What strengthens a minibinder against an S1 RNA-binding domain-containing protein?

The target is the S1 RNA-binding domain-containing protein from Streptomyces leeuwenhoekii, possibly just one domain of it.

Target sequence: MEGLITPQPQGGDIQEYPFDSCSPGQVHRGTVTSIATFGVFVNVADVTGIITIPNLSWIRIRSPSEVVQEGDMVSVMVLSVDSERRQISLSLKELMPDPLREFARTSLGRLVSGRITKITPIGYFVEVEHGIEGLLPQREVTAAHLDPTTTKAGDSLQVTVRSVDIYKRQIELSLTDTA

Starting binder, 94 residues: MTKKEAKEKFKEMLKLYGLEDELEDDDVEFVFNGDLFKSIRIYIYKELSKEVKKAIDDFGDKIYYKYNFHMTPYKDKDGILVYLIQYTDDNLEQ

A model of the two together, with the target as the first chain:
Amino acid sequence: MEGLITPQPQGGDIQEYPFDSCSPGQVHRGTVTSIATFGVFVNVADVTGIITIPNLSWIRIRSPSEVVQEGDMVSVMVLSVDSERRQISLSLKELMPDPLREFARTSLGRLVSGRITKITPIGYFVEVEHGIEGLLPQREVTAAHLDPTTTKAGDSLQVTVRSVDIYKRQIELSLTDTA
Amino acid sequence: MTKKEAKEKFKEMLKLYGLEDELEDDDVEFVFNGDLFKSIRIYIYKELSKEVKKAIDDFGDKIYYKYNFHMTPYKDKDGILVYLIQYTDDNLEQ
């Protein structure tokens, strides 16, 4: 008689929401719903996920719009789940190759051409490859007698890749290995 | 990193540029935010000179290099200048 089919009382009440089944390391597809200064919101099966600036790209970016746009469908890795706030922390970059590892493999100990991006009291920041920046320490600048009145951001110079630290994401550059 | 440590590093940066007197304690507020979306917000309640803005920008480049911390300036809903610093657990283990 009756009871063969029970009407759904309202949408969503019976359906488990997906973060009950989410755990770190899982890969999901989602849609970018909005872009903010601090990162992006992503809808993953009706759950709000957030990708912050550090998790959008392996290289430095100033804005999330350098990487994604509203409406993009993206693959993301779950980093952590906040069950109380019903939010998930996501990574885009963990599903992409890390360019620092390839740079380290091919360029350590080699002379490379770089462009000064910034001059600071701790030394020169130098872009040696797209998105790959190292530090030429102030002690190297001083020892090479580089003239601060004629050196500016945008200038090119030849530098040796003295060390690469993958975990600290640091590249130390030098000038003294050319002598 | 504690609020006290963050404030000390920020003051050290200003001192490095000779700008330690440009910002009083009441001009700046540090807010440390939660485990899920790790961040430090530096609220600036005073209009900054060009020199102070440059020093803070250089501080952002230094902490990016040393700690892989990502500093982003923005205005909050009330028009207050905020420097948002974001980082991950990987940054703390290195």
């Amino acid at each position: 008689m009756e009871g063969l089919i029970t009407p759904q009382p309202q949408g969503g009440d019976i359906q488990e929401y997906p973060f009950d089944s989410c755990s770190p390391g899982q890969v999901h597809r989602g849609t970018v719903t909005s872009i903010a200064t601090f990162g992006v919101f992503v809808n993953v099966a009706d759950v709000t996920g957030i990708i912050t600036i550090p998790n959008l790209s392996w290289i430095r970016i100033r804005s999330p719009s350098e990487v994604v746009q509203e409406g993009d469908m993206v693959s993301v890795m779950v980093l952590s789940v906040d069950s109380e706030r019903r939010q998930i922390s996501l990574s885009l970059k963990e599903l992409m190759p890390d360019p620092l590892r390839e740079f380290a493999r091919t360029s350590l100990g080699r002379l490379v051409s770089g462009r000064i991006t910034k001059i600071t009291p701790i030394g020169y920041f130098v872009e040696v490859e797209h998105g790959i920046e190292g530090l030429l320490p102030q002690r190297e600048v001083t020892a090479a007698h580089l003239d601060p009145t004629t050196t500016k951001a945008g200038d090119s110079l030849q530098v040796t890749v003295r060390s690469v630290d993958i975990y600290k994401r640091q590249i130390e550059l030098s000038l003294t290995d050319t002598a | 990193m504690t609020k006290k440590e963050a404030k000390e590093k920020f003051k050290e940066m200003l001192k490095l540029y000779g700008l330690e007197d440009e910002l009083e304690d009441d001009d700046v507020e540090f807010v440390f935010n939660g485990d899920l979306f790790k961040s430090i917000r530096i609220y600036i309640y005073k209009e900054l000179s060009k020199e102070v803005k440059k020093a803070i920008d250089d501080f952002g480049d230094k902490i990016y290099y040393k700690y892989n911390f990502h500093m982003t300036p923005y205005k909050d809903k009330d028009g207050i200048l905020v420097y948002l610093i974001q980082y991950t657990d990987d940054n703390l283990e290195q």

None of these binders has been made or tested in a laboratory; every structure and every effect on binding is a computed prediction.

What happens when the starting binder takes three loop substitutions: D to E at position 35, Y to S at position 87 and T to D at position 88? D35 has no steady contact with the target. Y87 lightly touches the target's P54, and T88 grazes P54 and N55.

Result: The mutant is expected to be a much stronger binder, and all three substitutions carry forward as the running best. D88 now rests against P54 and forms a salt bridge with the target's K93, while the backbone of E35 hydrogen-bonds to R85. S87 still only grazes P54. The new pairing of opposite charges at K93 probably helps, though the three changes were not separated.

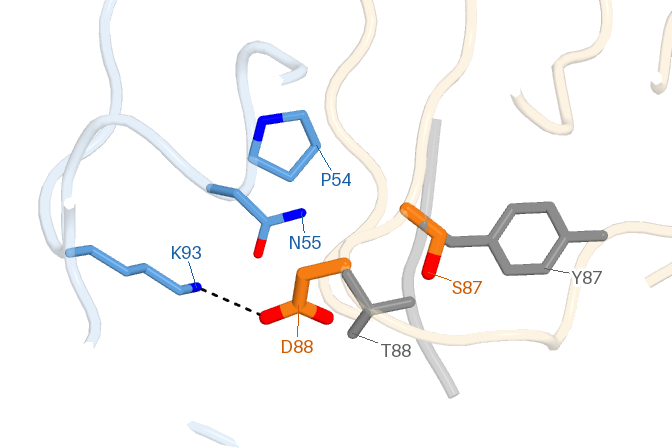
Y to S at position 87 and T to D at position 88, near the target's P54, N55 and K93; old side chains are gray, new ones orange and the target's residues blue. Dashes in these pictures mark polar contacts in a single prediction; only those that persist from model to model count as bonds in the text.

Can the running best gain from N to E at position 33, D to S at position 58 and K to Y at position 62? N33, on strand 1, has no steady contact. On helix 2, D58 lies against the target's K118 and T120 and forms a salt bridge with K118, while K62 lies against I122.

Result: Predicted affinity is essentially unchanged, so the running best stays. S58 gives up the salt bridge and only grazes T120, while Y62 keeps the contact with I122. E33 still touches nothing steadily. An aromatic ring suits greasy I122, which may offset the lost charge pair.

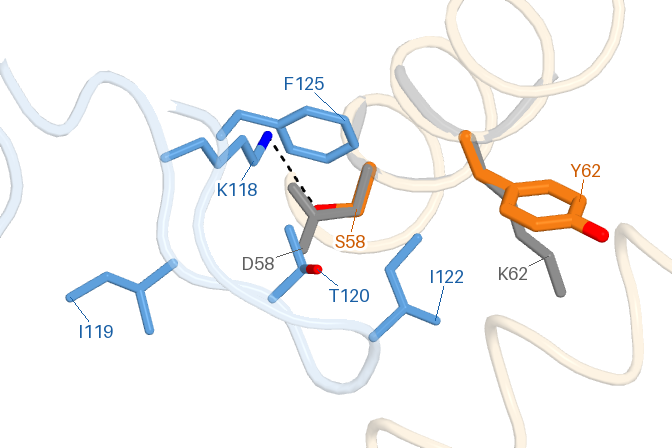
D to S at position 58 and K to Y at position 62, with the target's K118, I119, T120, I122 and F125.

What if the running best takes G to R at position 60, N to H at position 68 and M to Q at position 71? G60, on helix 2, lightly touches the target's R60. N68, in a loop, brushes R169, and M71, on strand 3, has no steady contact.

Result: The mutant is expected to be a far weaker binder, and the running best stays. The model no longer places it reliably on the target, so its new contacts cannot be read. One possible reason is that R at binder position 60 would bring a positive charge towards the target's own R60.

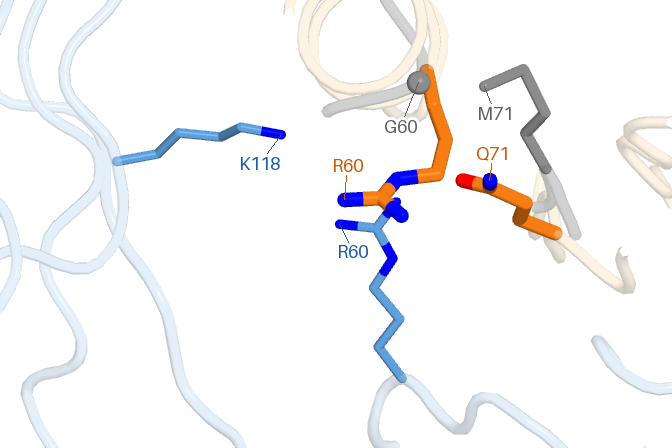
G to R at position 60 and M to Q at position 71, laid onto the earlier design's pose, with the target's R60 and K118.

How does the running best respond to Y to F at position 17, Y to H at position 74 and Q to I at position 86? Y17, on helix 1, lies against the target's P121, and Y74, on strand 3, against T37. Q86, on strand 4, contacts F38 and P54, and its side chain hydrogen-bonds to the backbone of F38.

Result: Predicted affinity is far lower, and the running best is kept. Again no dependable placement emerges, so individual contacts are unknown. Isoleucine cannot make the hydrogen bond that the Q86 side chain makes, which may contribute.

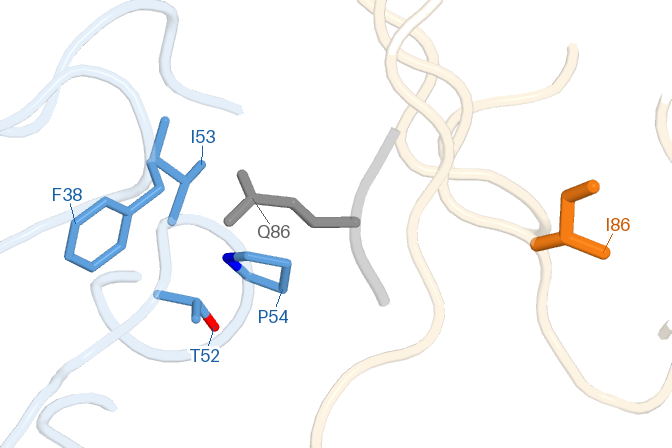
Q to I at position 86, laid onto the earlier design's pose, with the target's F38, T52, I53 and P54.

Do D to S at position 58 and K to Y at position 62 behave differently when joined by K to P at position 38? The loop residue K38 has no steady contact. D58 still pairs with the target's K118 and touches T120, and K62 still meets I122.

Result: This combination is expected to enhance affinity, and all three substitutions join the running best. S58 settles against T120, Y62 covers I122, and P38 touches nothing steadily. The same pair at 58 and 62 made no difference alongside E33, so the partner substitution seems to matter. Proline may help by stiffening the loop, but the contacts do not show this.

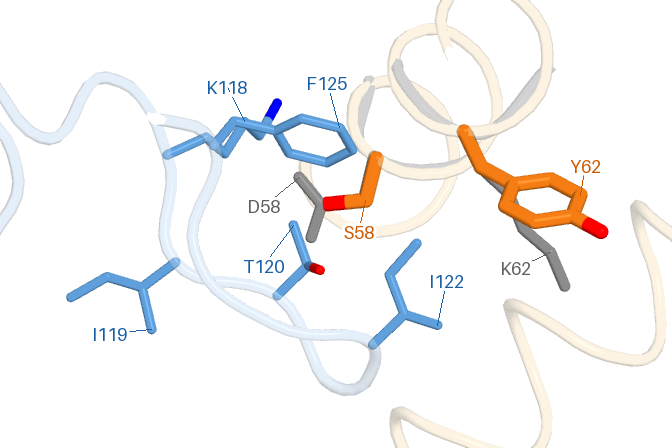
D to S at position 58 and K to Y at position 62, with the target's K118, I119, T120, I122 and F125.

Would the running best benefit from Y to F at position 17, E to W at position 35 and L to I at position 84? Y17 contacts the target's P121, the backbone of E35 hydrogen-bonds to R85, and L84, on strand 4, lies against F38.

Result: The mutant is expected to be a weaker binder, leaving the running best in place. F17 still meets P121, and W35 keeps the hydrogen bond to R85, as a backbone contact can survive a change of side chain. I84, however, loses F38 and merely grazes T37. That lost greasy contact is a plausible part of the decline.

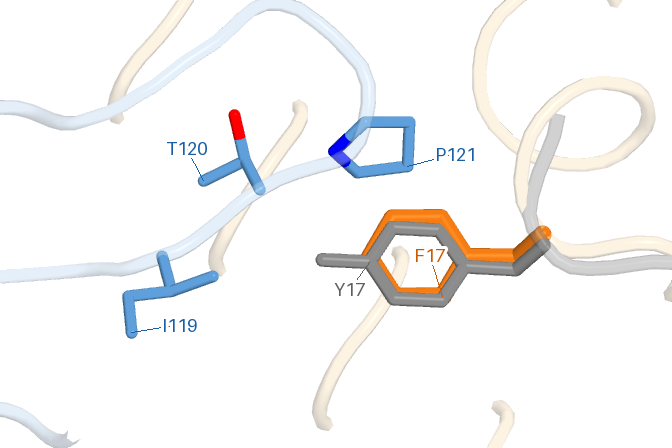
Y to F at position 17, with the target's I119, T120 and P121.

What follows from F to L at position 37, D to N at position 61 and Q to E at position 86? F37, in a loop, touches the target's F38 and T52. D61, on helix 2, forms salt bridges with R60 and K118 and lies against F125. Q86 holds the backbone of F38 and also touches P54.

Result: These substitutions are expected to reduce affinity strongly, and the running best stands. N61 still touches K118 and F125 but loses both salt bridges, since asparagine carries no charge; this is a likely contributor. L37 shifts to I50 and T52, E86 loses its bond to F38, and the backbone hydrogen bonds from E35 and L36 disappear.

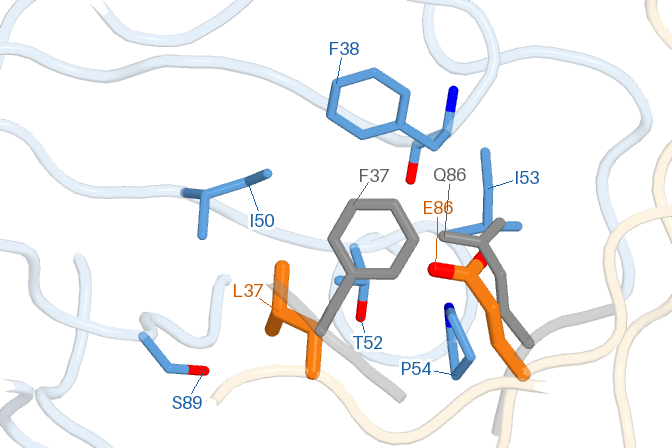
F to L at position 37 and Q to E at position 86, with the target's F38, I50, T52, I53, P54 and S89.

Is the running best improved by Y to E at position 17, S to D at position 58 and S to Y at position 87? Y17 contacts the target's P121, S58 contacts T120, and S87 grazes P54. The last two substitutions restore residues from the starting binder.

Result: Predicted affinity is lower, so the running best remains. D58 regains its salt bridge with K118 and Y87 still only grazes P54, but E17 loses P121. A charged side chain is poorly suited to packing against proline, which may outweigh the regained charge pair.

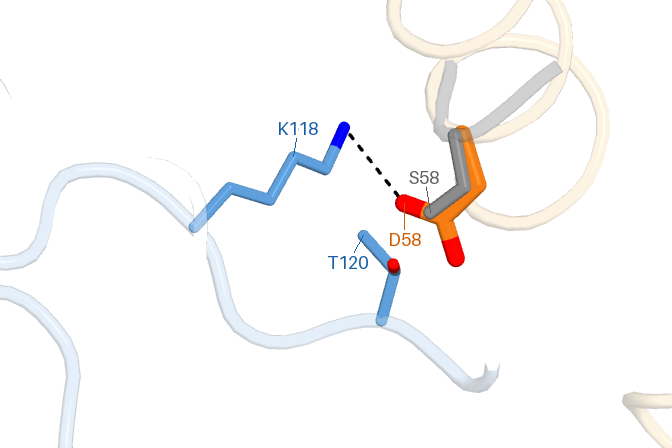
S to D at position 58, with the target's K118 and T120.

What do E to R at position 35, S to A at position 58 and D to H at position 88 do together? The backbone of E35 bonds to the target's R85, S58 touches T120, and D88 contacts P54 and pairs with K93.

Result: The mutant is expected to bind far more weakly, and the running best is retained. R35 sits close to R85, setting like charges side by side, and H88 touches K93 without a salt bridge. A58 keeps its contact with T120. Unfavorable charge at 35 and the lost charge pair at 88 are the likeliest reasons.

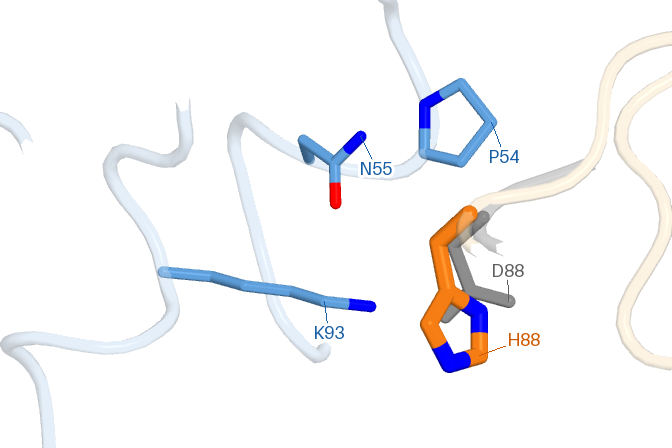
D to H at position 88, with the target's P54, N55 and K93.

Can larger or greasier side chains help, through L to F at position 36, Y to F at position 74 and L to F at position 84? L36, in a loop, hydrogen-bonds through its backbone to the target's Q87. Y74 lies against T37 and L84 against F38.

Result: Predicted affinity is much lower, and the running best is unchanged. F36 touches I50, D82, Q87, I88 and S89, while F74 and F84 keep their old partners. Yet the backbone hydrogen bonds from positions 35 and 36 are gone. The bulky ring at 36 may gain packing at the cost of those bonds.

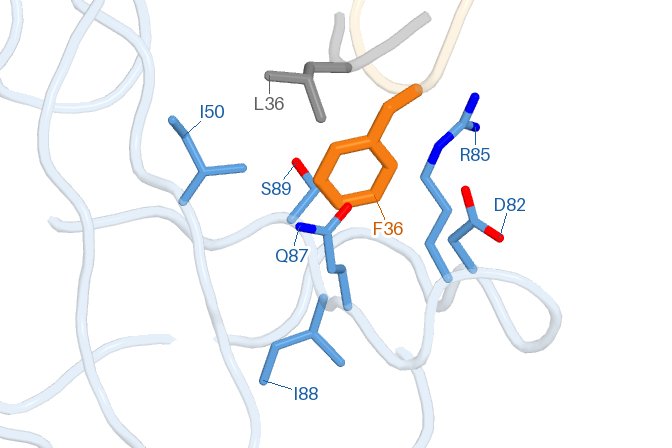
L to F at position 36, with the target's I50, D82, R85, Q87, I88 and S89.

How does the running best fare with L to V at position 16, F to H at position 37 and H to V at position 70? L16, on helix 1, contacts the target's P121. F37 meets F38 and T52, and H70, on strand 3, meets P54.

Result: A large loss of affinity is expected, and the running best holds. V16 and V70 keep their proline contacts, but H37 leaves F38 for I50, T52 and S89. The backbone bonds from E35 and L36 vanish, as does the contact between S58 and T120. Histidine is more polar than phenylalanine, so it may suit this mostly greasy spot less well.

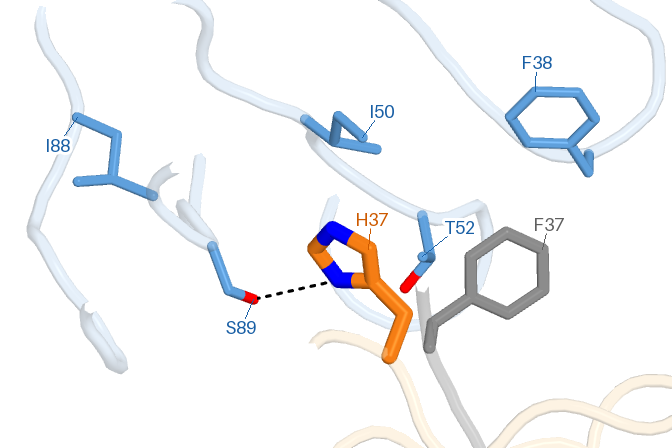
F to H at position 37, with the target's F38, I50, T52, I88 and S89.

What becomes of the running best after Y to Q at position 17, Y to G at position 64 and Y to L at position 65? Y17 contacts the target's P121. On helix 2, Y64 lies against R60, while Y65 touches F125, L135, Q170 and I171. Y65 also makes a backbone hydrogen bond to Q170 and a side-chain one to the backbone of I171.

Result: The mutant is expected to be a much weaker binder, and the running best stays. No trustworthy placement is predicted, so the replacement contacts are unknown. Leucine lacks the hydroxyl that lets Y65 hydrogen-bond to I171, a probable part of the loss.

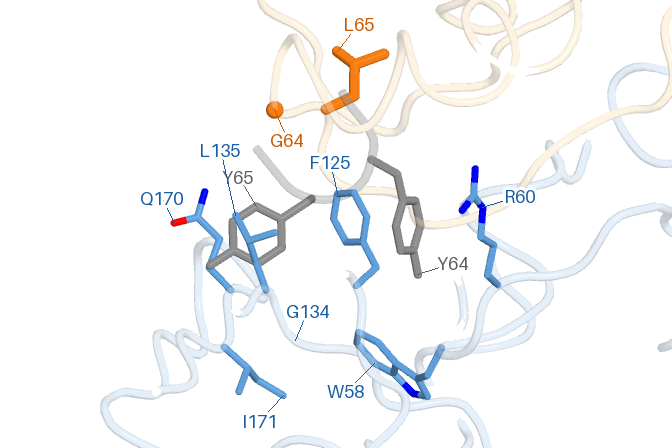
Y to G at position 64 and Y to L at position 65, laid onto the earlier design's pose, with the target's W58, R60, F125, G134, L135, Q170 and I171.

Does the interface accept S to I at position 58, Y to F at position 64 and N to Y at position 68? S58 touches the target's T120, Y64 lies against R60, and N68 only brushes R169.

Result: Predicted affinity falls far below that of the running best, which is kept. The whole binder shifts: I58 meets K118 and F125, Y68 meets I53 and P54, and F64 touches nothing steadily. D61 loses its salt bridge with K118, and helix 1 leaves P121. The larger side chains at 58 and 68 may push the binder out of its earlier position.

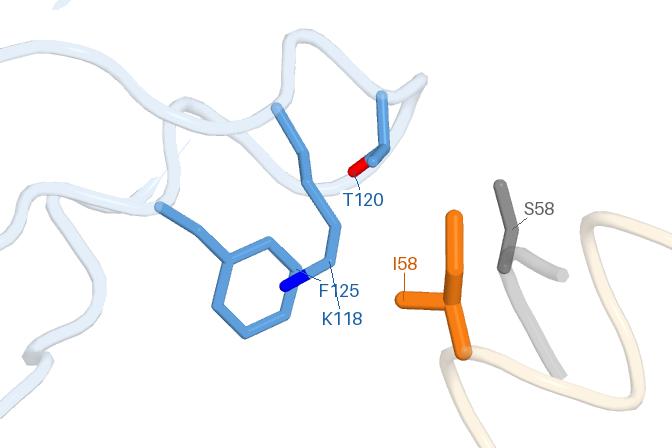
S to I at position 58, with the target's K118, T120 and F125.

What is the effect of D to L at position 61, Q to L at position 86 and D to S at position 88? D61 pairs with the target's R60 and K118 and touches F125. Q86 bonds to the backbone of F38, and D88 pairs with K93.

Result: Affinity is expected to drop greatly, so the running best persists. The model finds no reliable placement. Neither leucine at 61 nor serine at 88 has a charge with which to replace the lost salt bridges, a likely reason for the fall.

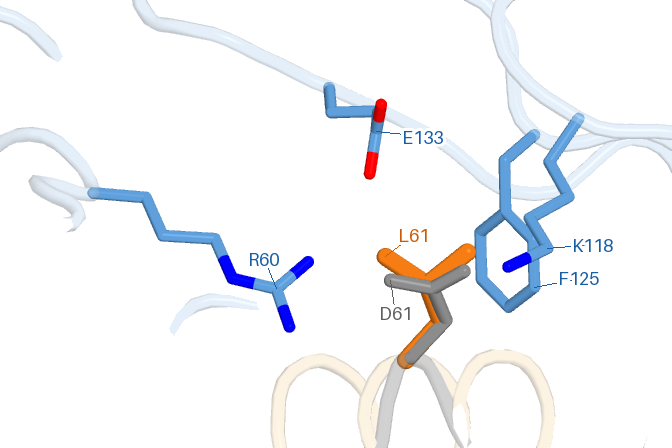
D to L at position 61, laid onto the earlier design's pose, with the target's R60, K118, F125 and E133.

Can the running best absorb Y to R at position 62, Y to F at position 64 and L to V at position 84? Y62 lies against the target's I122, Y64 against R60, and L84 against F38.

Result: The mutant is expected to be a far weaker binder, and the running best stays. R62 and F64 keep their partners, but V84 merely grazes F38, and the backbone bond from L36 to Q87 is lost. Valine's smaller side chain may explain the weaker contact at 84; the contacts do not fully account for so large a fall.

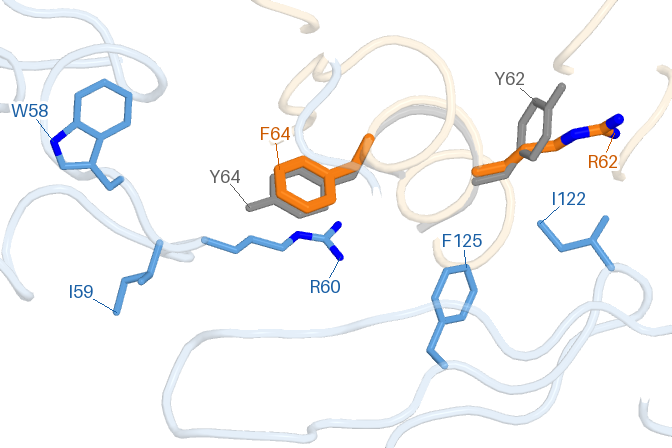
Y to R at position 62 and Y to F at position 64, with the target's W58, I59, R60, I122 and F125.

What if M to E at position 13, K to M at position 54 and Y to G at position 64 come together? M13, on helix 1, grazes the target's I122, K54, on helix 2, grazes K118, and Y64 lies against R60.

Result: Predicted affinity is far lower, and the running best survives. E13 and M54 touch nothing steadily, and G64 barely meets R60. Elsewhere, L16 loses P121, S58 loses T120, and D61 loses its salt bridge with R60. Glycine has no side chain to cover R60, which may loosen this region.

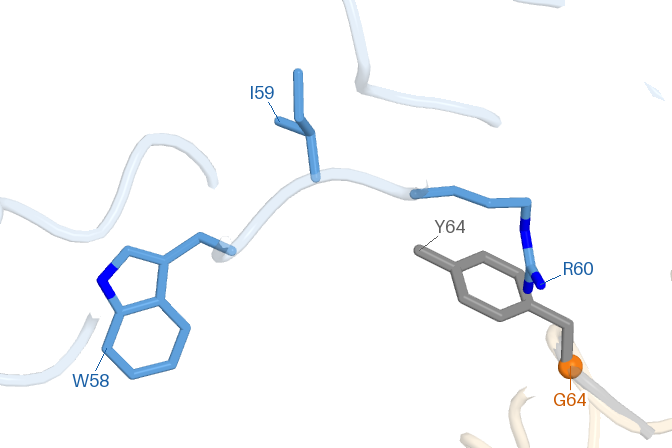
Y to G at position 64, with the target's W58, I59 and R60.

How does L to F at position 36 behave alongside L to V at position 84 and Q to T at position 86? The backbone of L36 bonds to the target's Q87, L84 contacts F38, and Q86 touches F38 and P54 while bonding to the backbone of F38.

Result: This mutant is expected to be a weaker binder, and the running best stays. F36 reaches F41, T48, G49, I50 and Q87, and V84 still meets F38. T86 touches T52 and P54 but loses F38, and the backbone bonds from positions 35 and 36 disappear. Threonine's shorter side chain may be unable to replace the bond made by Q86.

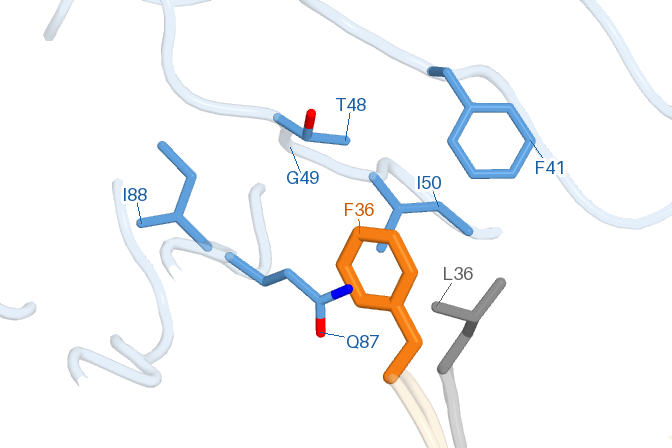
L to F at position 36, with the target's F41, T48, G49, I50, Q87 and I88.

Which binder is best overall? It is the mutant carrying E35, P38, S58, Y62, S87 and D88, with a much higher predicted affinity than the starting binder.

Best binder: MTKKEAKEKFKEMLKLYGLEDELEDDDVEFVFNGELFPSIRIYIYKELSKEVKKAIDSFGDYIYYKYNFHMTPYKDKDGILVYLIQSDDDNLEQ

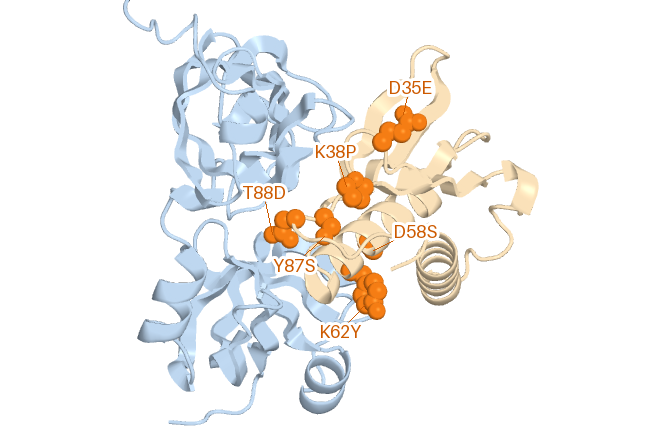
The whole final complex, with the target pale blue, the binder pale orange, and the side chains that differ from the start shown as orange spheres.

What, then, does this target want from a binder? The predictions favor acids facing its basic residues: D61 towards R60 and K118, and D88 towards K93. They favor aromatic rings at 17, 62, 64 and 65, where Y17 covers P121, Y62 covers I122, Y64 covers R60 and Y65 also bonds to the backbone of I171. F37 and L84 supply greasy contact near F38, and Q86 adds a side-chain bond to that residue's backbone. Position 58 appears to suit a small side chain such as serine, although aspartate also fits there. The backbone bonds from 35 and 36 seem worth protecting. The changes to avoid are a positive charge at 35, loss of charge at 61 or 88, a charged residue at 17, and phenylalanine at 36. Because substitutions always came in groups, each of these lessons is a lead rather than a proven single effect.